Scientist: The target is an Hpt domain protein from Alphaproteobacteria: MSSLQPNGDDPIDLAHLDNFTSGDKTLQSDVLKLFLDHVPAYLDQLDDTTSDQRKEQLHRLKGTARSVGAWPLAKLAEKAEQADFDEQLPLIRAMREEFARLKAFLP

The starting antibody Fv is: VH: EVQLLESGGGLVRPGGSLRLSCAASEFFDDLDVMVWVRQAPGKGLEWVSAILRSGGSTYYADSVKSRFTISRDNSKNTLYLQMNSLRAEDTAVYYCARRHIFYAGDKLLWGRGTLVTVSS VL: QSVLTQPPSVSAAPGQKVAVSCSGSSSNFGRRLISWYQQLPGTAPKLLIYDDNDRPSGIPDRFSGSKSGTSATLGITGLQTGDEADYYCGTLRLKSFTNVFGGGTRLTVL

In silico complex, binder last:
């Protein structure tokens, strides 16, 4: 069982998530479930190589990650948002790996 | 683009009741948070109530707790505010508004408002 | 008690620029994201700025937002008579999903 103490490398800042959900553990669980259920679809939409909308989707994913305290994922989304179209694929792969790390971190 | 249209405002005596409705032009998303905000004549904006689409969690300003009930009918894409035991200080334009659960700040999309007047 | 404080009024001439301030009494103001709303006379509020400095589609770039320390600022350049309105800052109180608004600032364009 990994430590629940915050550090800079944790995939999610649980103290931030607690503040976001007003200390309501039921709301926290519901919000986290919504996050975990929707992020895979956001990531799949980024693989559309013909879309000029990739920047908008990266911005959306960045905002979603920030709201729950998923800072490493948010930073990758920000980097990808700022990158040239052809340089985005390695960053998107890193985002998928980071999301998997986040899922494994959660009980 | 989502459009929000409030209805149900009017003149009511102190102690009376009204139910406000807010119809949305598109179906509510399970990520939406719907809110009511009011503005008394010549005054600023005051948050009144919020409801999460998922889970049914509701929140109220202290000034309206126990008197107002927020609810929704997702099949009709409609938000409601049941207002009971109305007081003169409840007189205001009531706005329906929408935000997304994952925005940390408020990013409200506003309806056009409906006027509630509480007067003898 | 997350009260957002705005000056009650500001004024400037057409073509000039103006700044509207918004400050918080909460110690975690810097972590909050600030939005700005324009309310033209007799109309509903309209989103001008969100996430401190982002503009929705259709908002011209003469409207800008910034935040430093415990204060957020709405900047308006190239003032037009149609900018005469009430301007509100707003944020989300993290504890309860409560929307908090400043008291509003009336802009007069002379």
């Amino acid at each position: 069982m990994s430590s629940l103490q915050p550090n800079g490398d944790d995939p999610i800042d649980l103290a931030h998530l607690d503040n976001f959900t007003s200390g309501d553990k039921t709301l926290q669980s519901d919000v986290l479930k919504l996050f975990l259920d929707h992020v895979p679809a956001y990531l799949d939409q980024l693989d559309d190589t013909t879309s000029d909308q990739r920047k908008e989707q990266l911005h959306r994913l960045k905002g979603t990650a920030r709201s729950v305290g998923a800072w490493p994922l948010a930073k990758l989304a920000e980097k990808a948002e700022q990158a040239d179209f052809d340089e985005q694929l390695p960053l998107i792969r890193a985002m998928r790996e980071e999301f998997a790390r986040l899922k494994a971190f959660l009980p | 683009e989502v459009q929000l249209l409030e209805s149900g405002g009017g003149l009511v005596r102190p102690g009376g009741s009204l139910r406000l409705s807010c119809a949305a032009s598109e179906f509510f998303d399970d990520l939406d948070v719907m809110v009511w905000v009011r503005q008394a004549p010549g005054k600023g904006l005051e948050w009144v109530s919020a409801i999460l689409r998922s889970g049914g969690s509701t929140y109220y300003a202290d000034s309206v707790k126990s008197r107002f009930t927020i609810s929704r009918d997702n099949s009709k894409n409609t938000l409601y505010l049941q207002m009971n035991s109305l007081r003169a200080e409840d007189t205001a334009v009531y706005y329906c508004a929408r935000r997304h659960i994952f925005y940390a700040g408020d990013k409200l999309l506003w309806g056009r408002g409906t006027l509630v007047t509480v007067s003898s | 008690q997350s009260v957002l404080t705005q000056p009650p009024s500001v004024s400037a001439a057409p073509g000039q620029k103006v700044a509207v301030s918004c400050s918080g009494s909460s110690s975690n103001f810097g972590r909050r994201l600030i939005s700005w709303y324009q309310q033209l006379p007799g109309t509903a509020p309209k989103l001008l700025i969100y996430d401190d400095n982002d503009r929705p589609s259709g908002i011209p770039d003469r409207f800008s937002g910034s935040k430093s320390g415990t204060s957020a600022t709405l900047g308006i350049t190239g003032l037009q008579t149609g900018d005469e309105a009430d301007y509100y800052c707003g944020t989300l109180r993290l504890k309860s999903f409560t929307n908090v608004f400043g008291g509003g600032t009336r802009l007069t364009v002379l």

Colleague: All structures and outcomes here are computed, and none is measured.

Scientist: Numbering sequentially along the heavy chain (HC) and light chain (LC), what do HC F102G and Y103R do?

Colleague: The variant is predicted to be deleterious. In the starting design, HC Phe102 in CDR-H3 lies against target Leu34, Phe35, Thr64 and Val68, and its backbone hydrogen-bonds to target Ser67. HC Tyr103 has no stable contact. The variant cannot be placed reliably, plausibly because glycine leaves that largely hydrophobic patch uncovered.

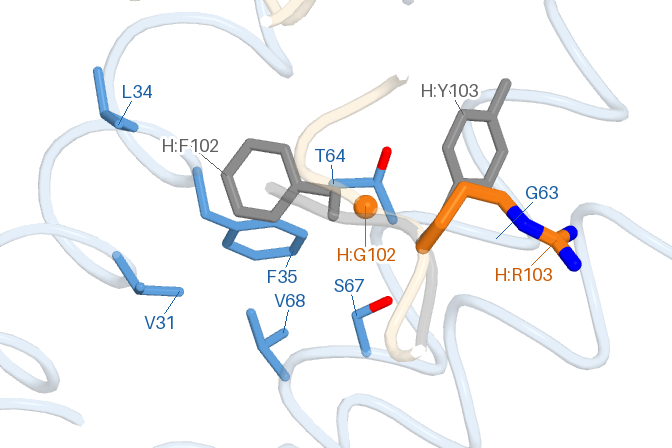
HC F102G and Y103R near target Leu34, Phe35 and Val68, with old side chains gray, new ones orange and target residues blue. Only one of the repeated predictions is pictured each time, with dashes for its possible hydrogen bonds; the description keeps to bonds found in a majority of the models.

Scientist: What about HC D30L with L31D, in CDR-H1?

Colleague: The calculation disfavors the swap. HC Asp30 rests on target Leu34, and HC Leu31 on target Leu34 and His38. No dependable pose emerges afterward. Putting a carboxylate where leucine meets those side chains may be costly.

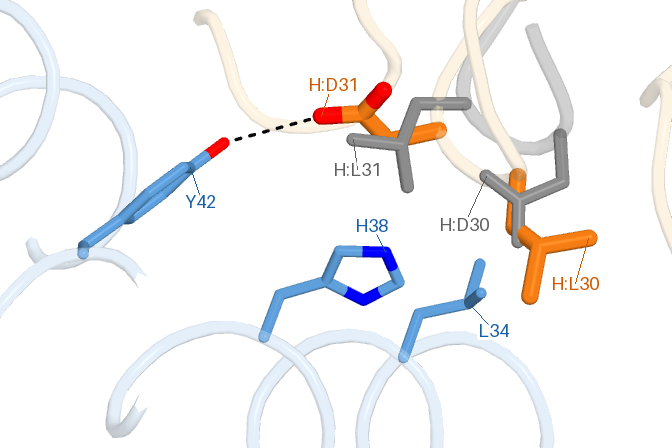
HC D30L and L31D with target Leu34, His38 and Tyr42.

Scientist: And HC D30T with L52I?

Colleague: That is inferior by the score. HC Asp30 contacts target Leu34, while HC Leu52 in CDR-H2 only grazes target Leu27. The variant's placement is uncertain, and these modest contacts don't explain why.

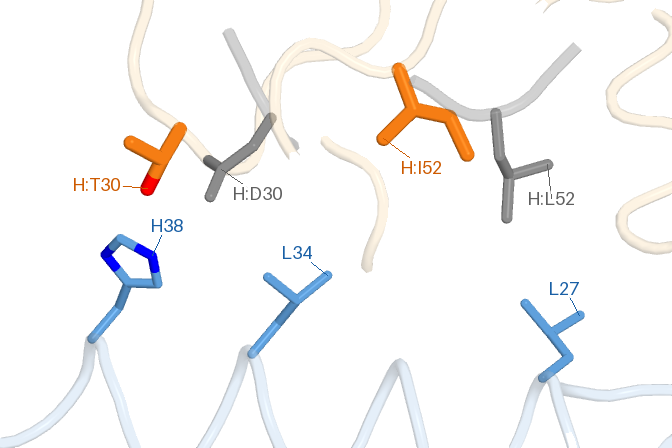
HC D30T and L52I with target Leu27, Leu34 and His38.

Scientist: How do LC S96A and F97T fare, in CDR-L3?

Colleague: They are predicted to bind far more tightly, and become the baseline. LC Ala96 brushes target Ser22, as the serine did. LC Thr97 gives up the phenylalanine's packing against target Phe20 and Leu27. Elsewhere, HC Tyr59 now meets target Leu27, HC Tyr103 hydrogen-bonds to target Arg60, and LC Arg31 reaches target Asp13. Removing the bulky ring may let other loops settle, though neither mutation is isolated.

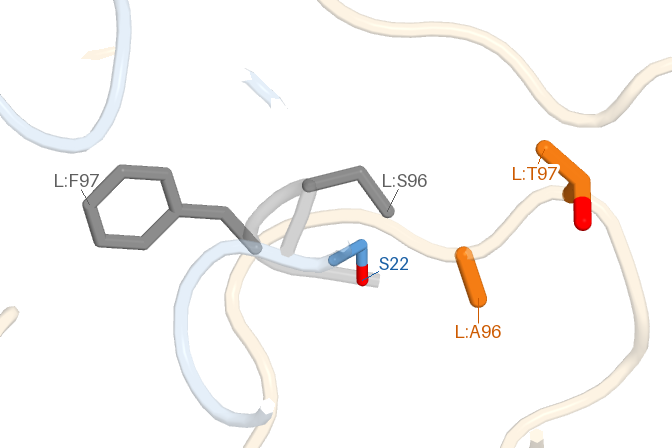
LC S96A and F97T near target Ser22, with the old binder overlaid on the new pose.

Scientist: What happens with HC F102A and LC Y50L?

Colleague: They are computed to be strongly unfavorable, with no reliable pose. Alanine is probably too small to replace HC Phe102 against target Leu34, Phe35 and Val68. Leucine also lacks the hydroxyl of LC Tyr50, a framework residue that hydrogen-bonds to target His59.

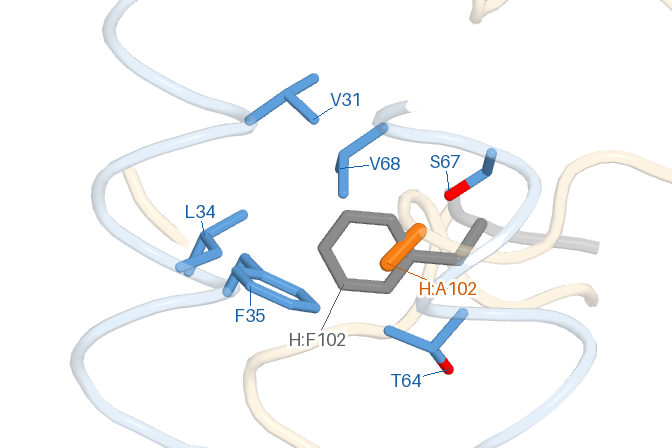
HC F102A with target Leu34, Phe35, Thr64 and Val68.

Scientist: And glutamine at both, HC F102Q and LC Y50Q?

Colleague: This is predicted to be highly deleterious, and the binder has no trustworthy placement. Glutamine is longer than alanine, but its polar amide is probably a poor match for the nonpolar surface under HC Phe102. The bond from LC Tyr50 to target His59 is also at stake.

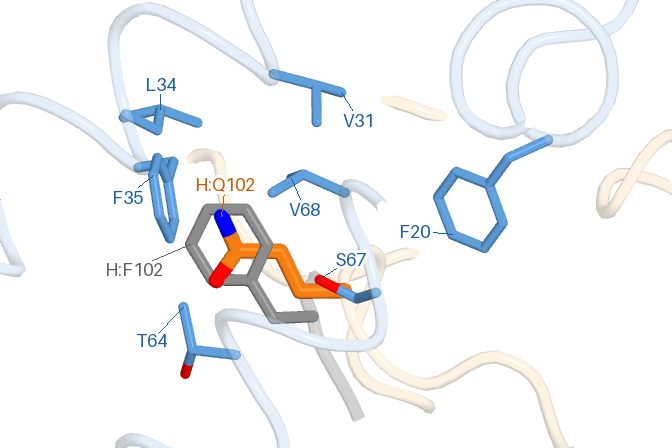
HC F102Q with target Val31, Leu34, Phe35 and Val68.

Scientist: What do HC S57L and LC R93Q give?

Colleague: The variant is predicted to bind more weakly. HC Leu57 in CDR-H2 trades the serine's hydrogen bond to target Asp30 for packing against target Thr26 and Leu27. LC Gln93 loses the arginine's hydrogen bonds to target Ser22 and the Asn19 backbone. The binder shifts, gaining a salt bridge from HC Arg53 to target Asp30 but losing the HC Tyr59 and Tyr103 contacts. The gains apparently don't cover the losses.

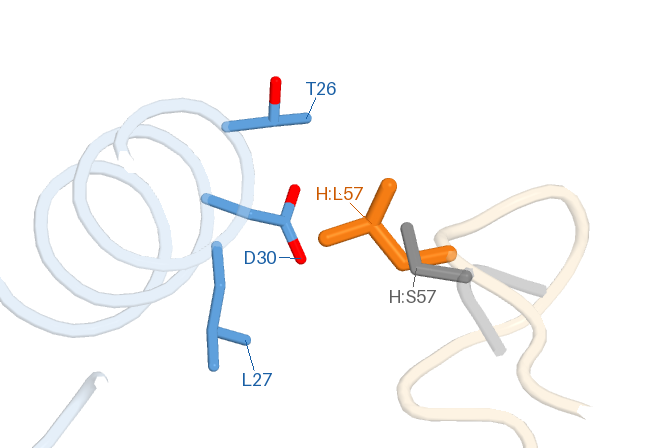
HC S57L with target Thr26, Leu27 and Asp30.

Scientist: How about HC L52R with LC L92K?

Colleague: The pair is disfavored by the calculation. HC Arg52 forms a salt bridge with target Asp30, where leucine merely skimmed target Leu27, but HC Ser57 loses its bond to that aspartate. LC Leu92 in CDR-L3 lies against target Phe20, which lysine hardly reaches. The salt bridge may just replace one polar contact with another while hydrophobic packing is lost.

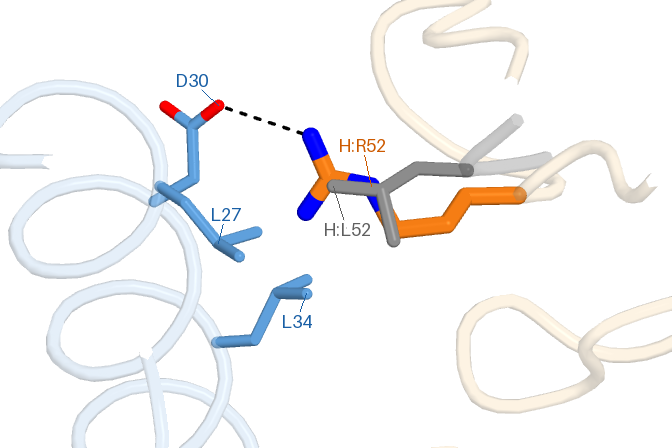
HC L52R with target Leu27, Asp30 and Leu34.

Scientist: And HC S57T with LC L94M?

Colleague: By the score, that is inferior. HC Thr57 has a hydroxyl yet drops the bond to target Asp30. LC Leu94 nestles against target Phe20 and Leu27, sharing a backbone hydrogen bond with Phe20, whereas methionine sits against target Ser22. HC Tyr103 also loses its bond to target Arg60. CDR-L3 seems less well seated.

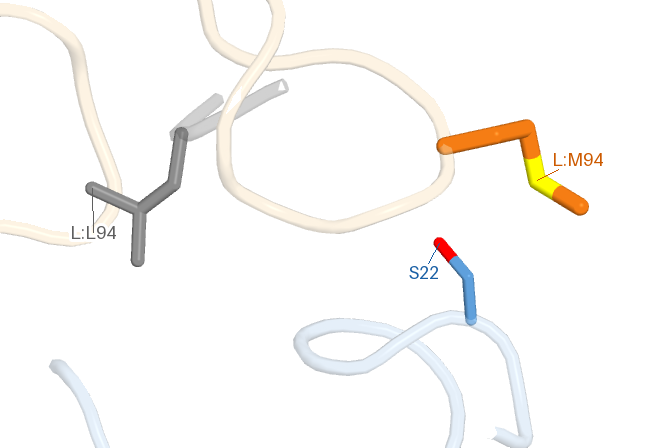
LC L94M near target Ser22, with the old binder overlaid on the new pose.

Scientist: What comes of HC D30G and LC L94F?

Colleague: They are computed to be unfavorable. HC Gly30 gives up only a glancing contact with target His38. LC Phe94 leaves target Phe20 and Leu27 for a backbone hydrogen bond to target Ser22, and the HC Tyr59 and LC Arg31 contacts with target Leu27 and Asp13 go too. In this pose, hydrophobicity alone may not substitute for leucine's shape.

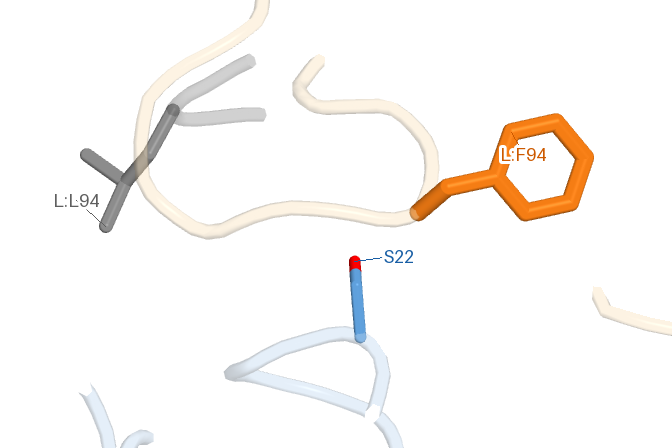
LC L94F near target Ser22, with the old binder overlaid on the new pose.

Scientist: What about LC Y50T and A96W?

Colleague: Weaker binding is predicted. LC Trp96 reaches target Leu17, Phe20, Val31 and Ser67, well beyond alanine's light touch on target Ser22. But LC Thr50 loses the hydrogen bond to target His59, the pose moves, and HC Tyr59 leaves target Leu27. The large ring may gain its packing by displacing other contacts.

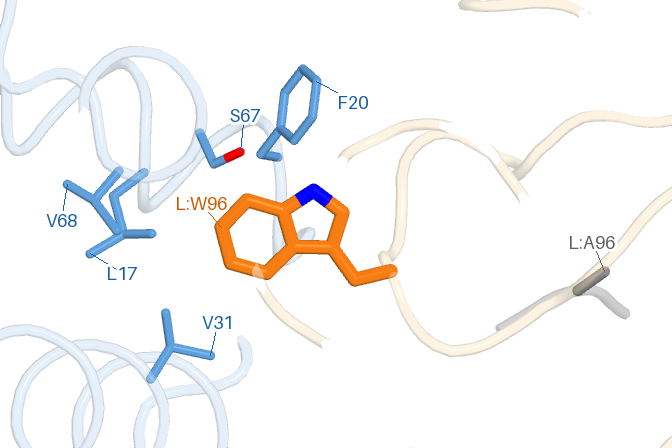
LC A96W with target Leu17, Phe20, Val31 and Ser67, with the old binder overlaid on the new pose.

Scientist: How do HC A104E and LC R31I compare?

Colleague: They are superior by the score and join the baseline. HC position 104 in CDR-H3 has no lasting contact before or after. LC Arg31 in CDR-L1 touches target Asp13, Ala15 and His16, with a salt bridge to Asp13 and a backbone hydrogen bond to His16. Isoleucine keeps none of that, and HC Tyr103 loses its bond to target Arg60. The contacts don't explain the gain.

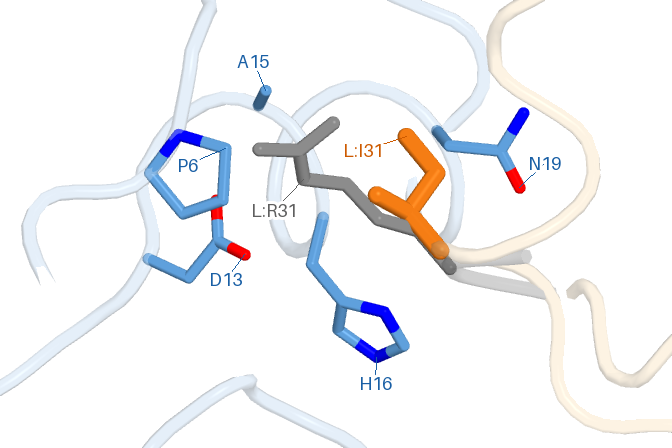
LC R31I with target Asp13, Ala15 and His16.

Scientist: And HC F102Y with LC L94M?

Colleague: The calculation strongly disfavors them and finds no convincing pose. Tyrosine keeps the ring of HC Phe102 but adds a hydroxyl, which may be hard to bury among target Leu34, Phe35 and Val68. Methionine also replaces LC Leu94 against target Phe20 and Leu27, so the hydroxyl can't be singled out.

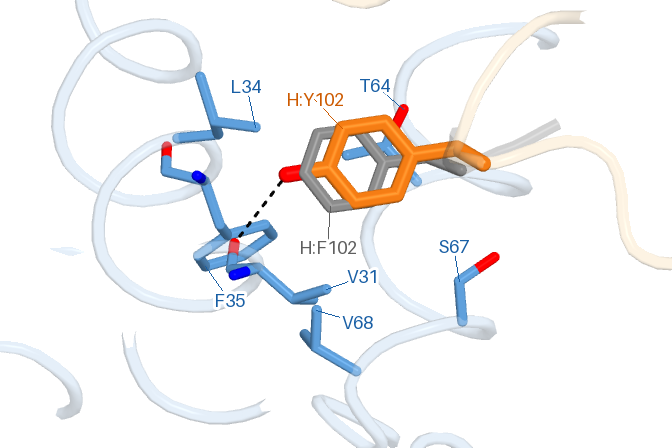
HC F102Y with target Leu34, Phe35, Thr64 and Val68.

Scientist: What do LC D51A and L92F do?

Colleague: The variant is predicted to bind much more weakly. LC Ala51 in CDR-L2 loses the aspartate's salt bridge with target Arg66, and LC Phe92 loses the leucine's contact with target Phe20. The binder shifts, bringing HC Phe102 against target Phe20 and taking HC Tyr59 off target Leu27. Either mutation could be responsible.

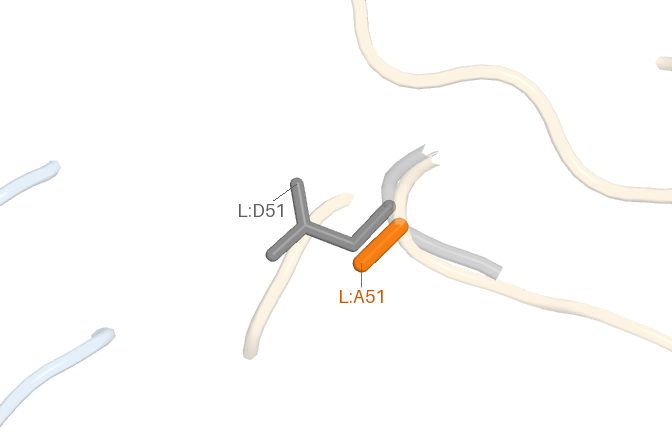
LC D51A, with the old binder overlaid on the new pose and no target residue near enough to draw.

Scientist: And HC R99Q with LC K95S?

Colleague: That is predicted to be deleterious. HC Gln99 in CDR-H3 gives up the arginine's faint contact with target Phe20. LC Ser95 keeps the backbone hydrogen bond to target Ser22 but loses the lysine's salt bridge with target Asp24. A new bond from LC Asn28 to target Asn19 apparently doesn't compensate.

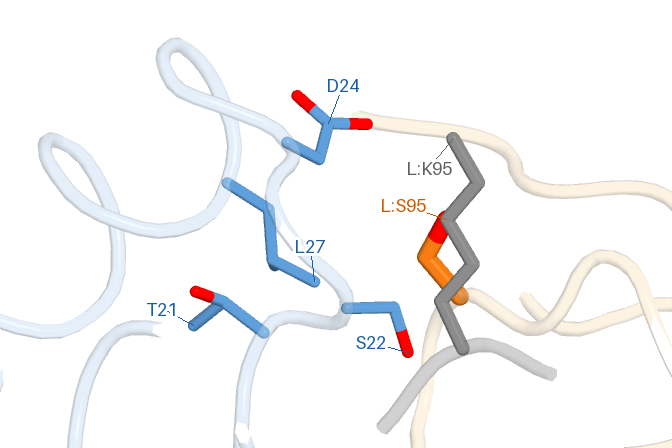
LC K95S with target Ser22 and Asp24.

Scientist: How does HC R53I fare with LC R32M and D51E?

Colleague: The combination is computed to be favorable, and all three mutations enter the baseline. HC position 53 has no regular contact either way, and LC Met32 drops a marginal one with target Asn19. LC Glu51 hydrogen-bonds to target His59 in place of the aspartate's salt bridge with target Arg66. The pose shifts, and HC Phe102 comes off target Ser67, while HC Leu52, HC Tyr103 and LC Lys95 gain packing against target Leu34, Gly63 and Asn19, respectively. That reseating may be the benefit, but no single mutation can be credited.

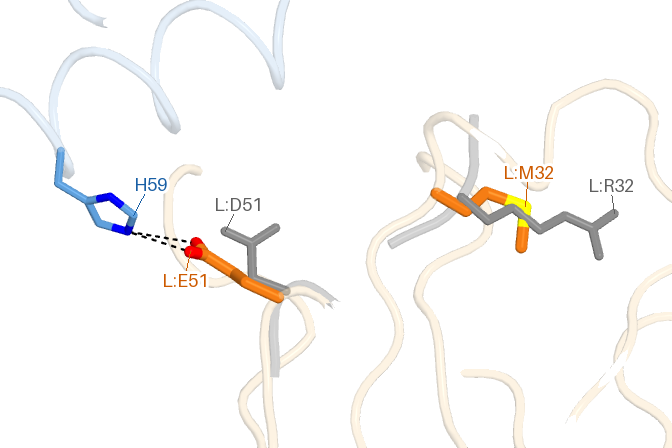
LC D51E and R32M with target His59, with the old binder overlaid on the new pose.

Scientist: What about HC L52F and LC L94P?

Colleague: They are predicted to be neutral, so the baseline stands. HC Phe52 meets target Leu27 instead of Leu34. LC Leu94 lies against target His16 in this baseline, while proline just brushes target Asn19 and Phe20. LC Thr97 gains a hydrogen bond to target Ser22 as LC Lys95 loses packing and a hydrogen bond at target Asn19. The exchanges seem to balance.

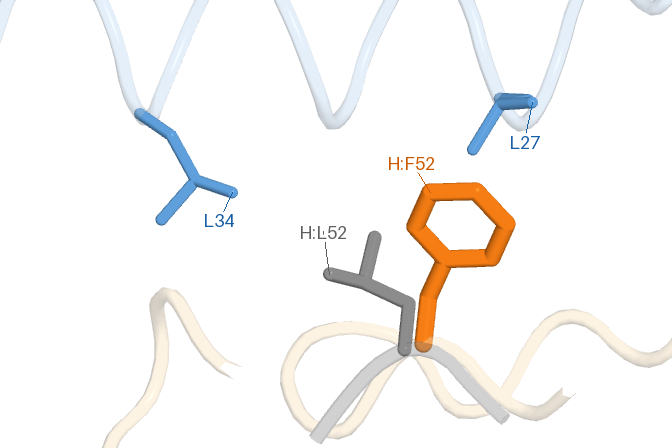
HC L52F with target Leu27 and Leu34.

Scientist: Which design is best overall?

Colleague: The one carrying HC R53I and A104E with LC R31I, R32M, D51E, S96A and F97T. It is far superior to the start by the score, and its interface is predicted with confidence.

Its sequence is: VH: EVQLLESGGGLVRPGGSLRLSCAASEFFDDLDVMVWVRQAPGKGLEWVSAILISGGSTYYADSVKSRFTISRDNSKNTLYLQMNSLRAEDTAVYYCARRHIFYEGDKLLWGRGTLVTVSS VL: QSVLTQPPSVSAAPGQKVAVSCSGSSSNFGIMLISWYQQLPGTAPKLLIYEDNDRPSGIPDRFSGSKSGTSATLGITGLQTGDEADYYCGTLRLKATTNVFGGGTRLTVL

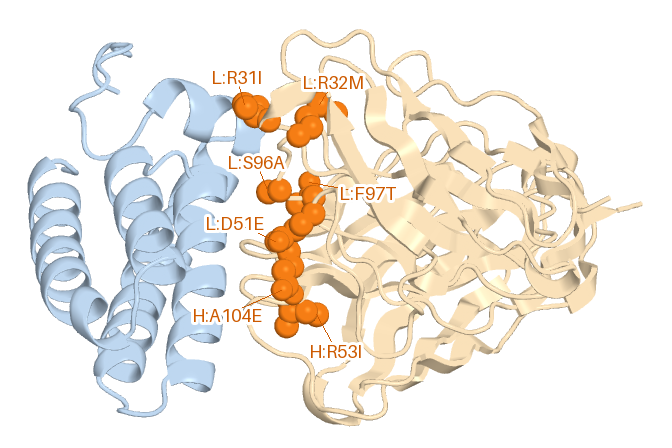
The final complex, with the target pale blue, the binder pale orange and side chains that differ from the start as orange spheres.

Scientist: So what does this target want from a binder?

Colleague: The predictions favor hydrophobic cover for its helical face. HC Phe102 lies against target Val31, Leu34, Phe35, Thr64 and Val68. Every variant replacing it, whether with a smaller, polar or hydroxylated side chain, loses a reliable pose, though each carries a second mutation. Around it, HC Leu31, Leu52 and Ser54 cover target Leu34, HC Tyr59 covers target Leu27, and HC Tyr103 meets target Arg60 and Gly63.

On the light chain, they favor polar partners: LC Glu51 for target His59 and LC Lys95 for target Asn19. They also favor compact residues at LC 96 and 97, with Ala96 packing against target Phe20 and bonding to its backbone, while LC Leu94 meets target His16.

Avoid bulky rings at LC 96 and 97, and be wary of replacing LC Tyr50, LC Leu92, HC Asp30 or HC Ser57, since every variant that does so is disfavored. Nor should salt bridges be pursued for their own sake: some disfavored variants gain one, and some favored variants give one up.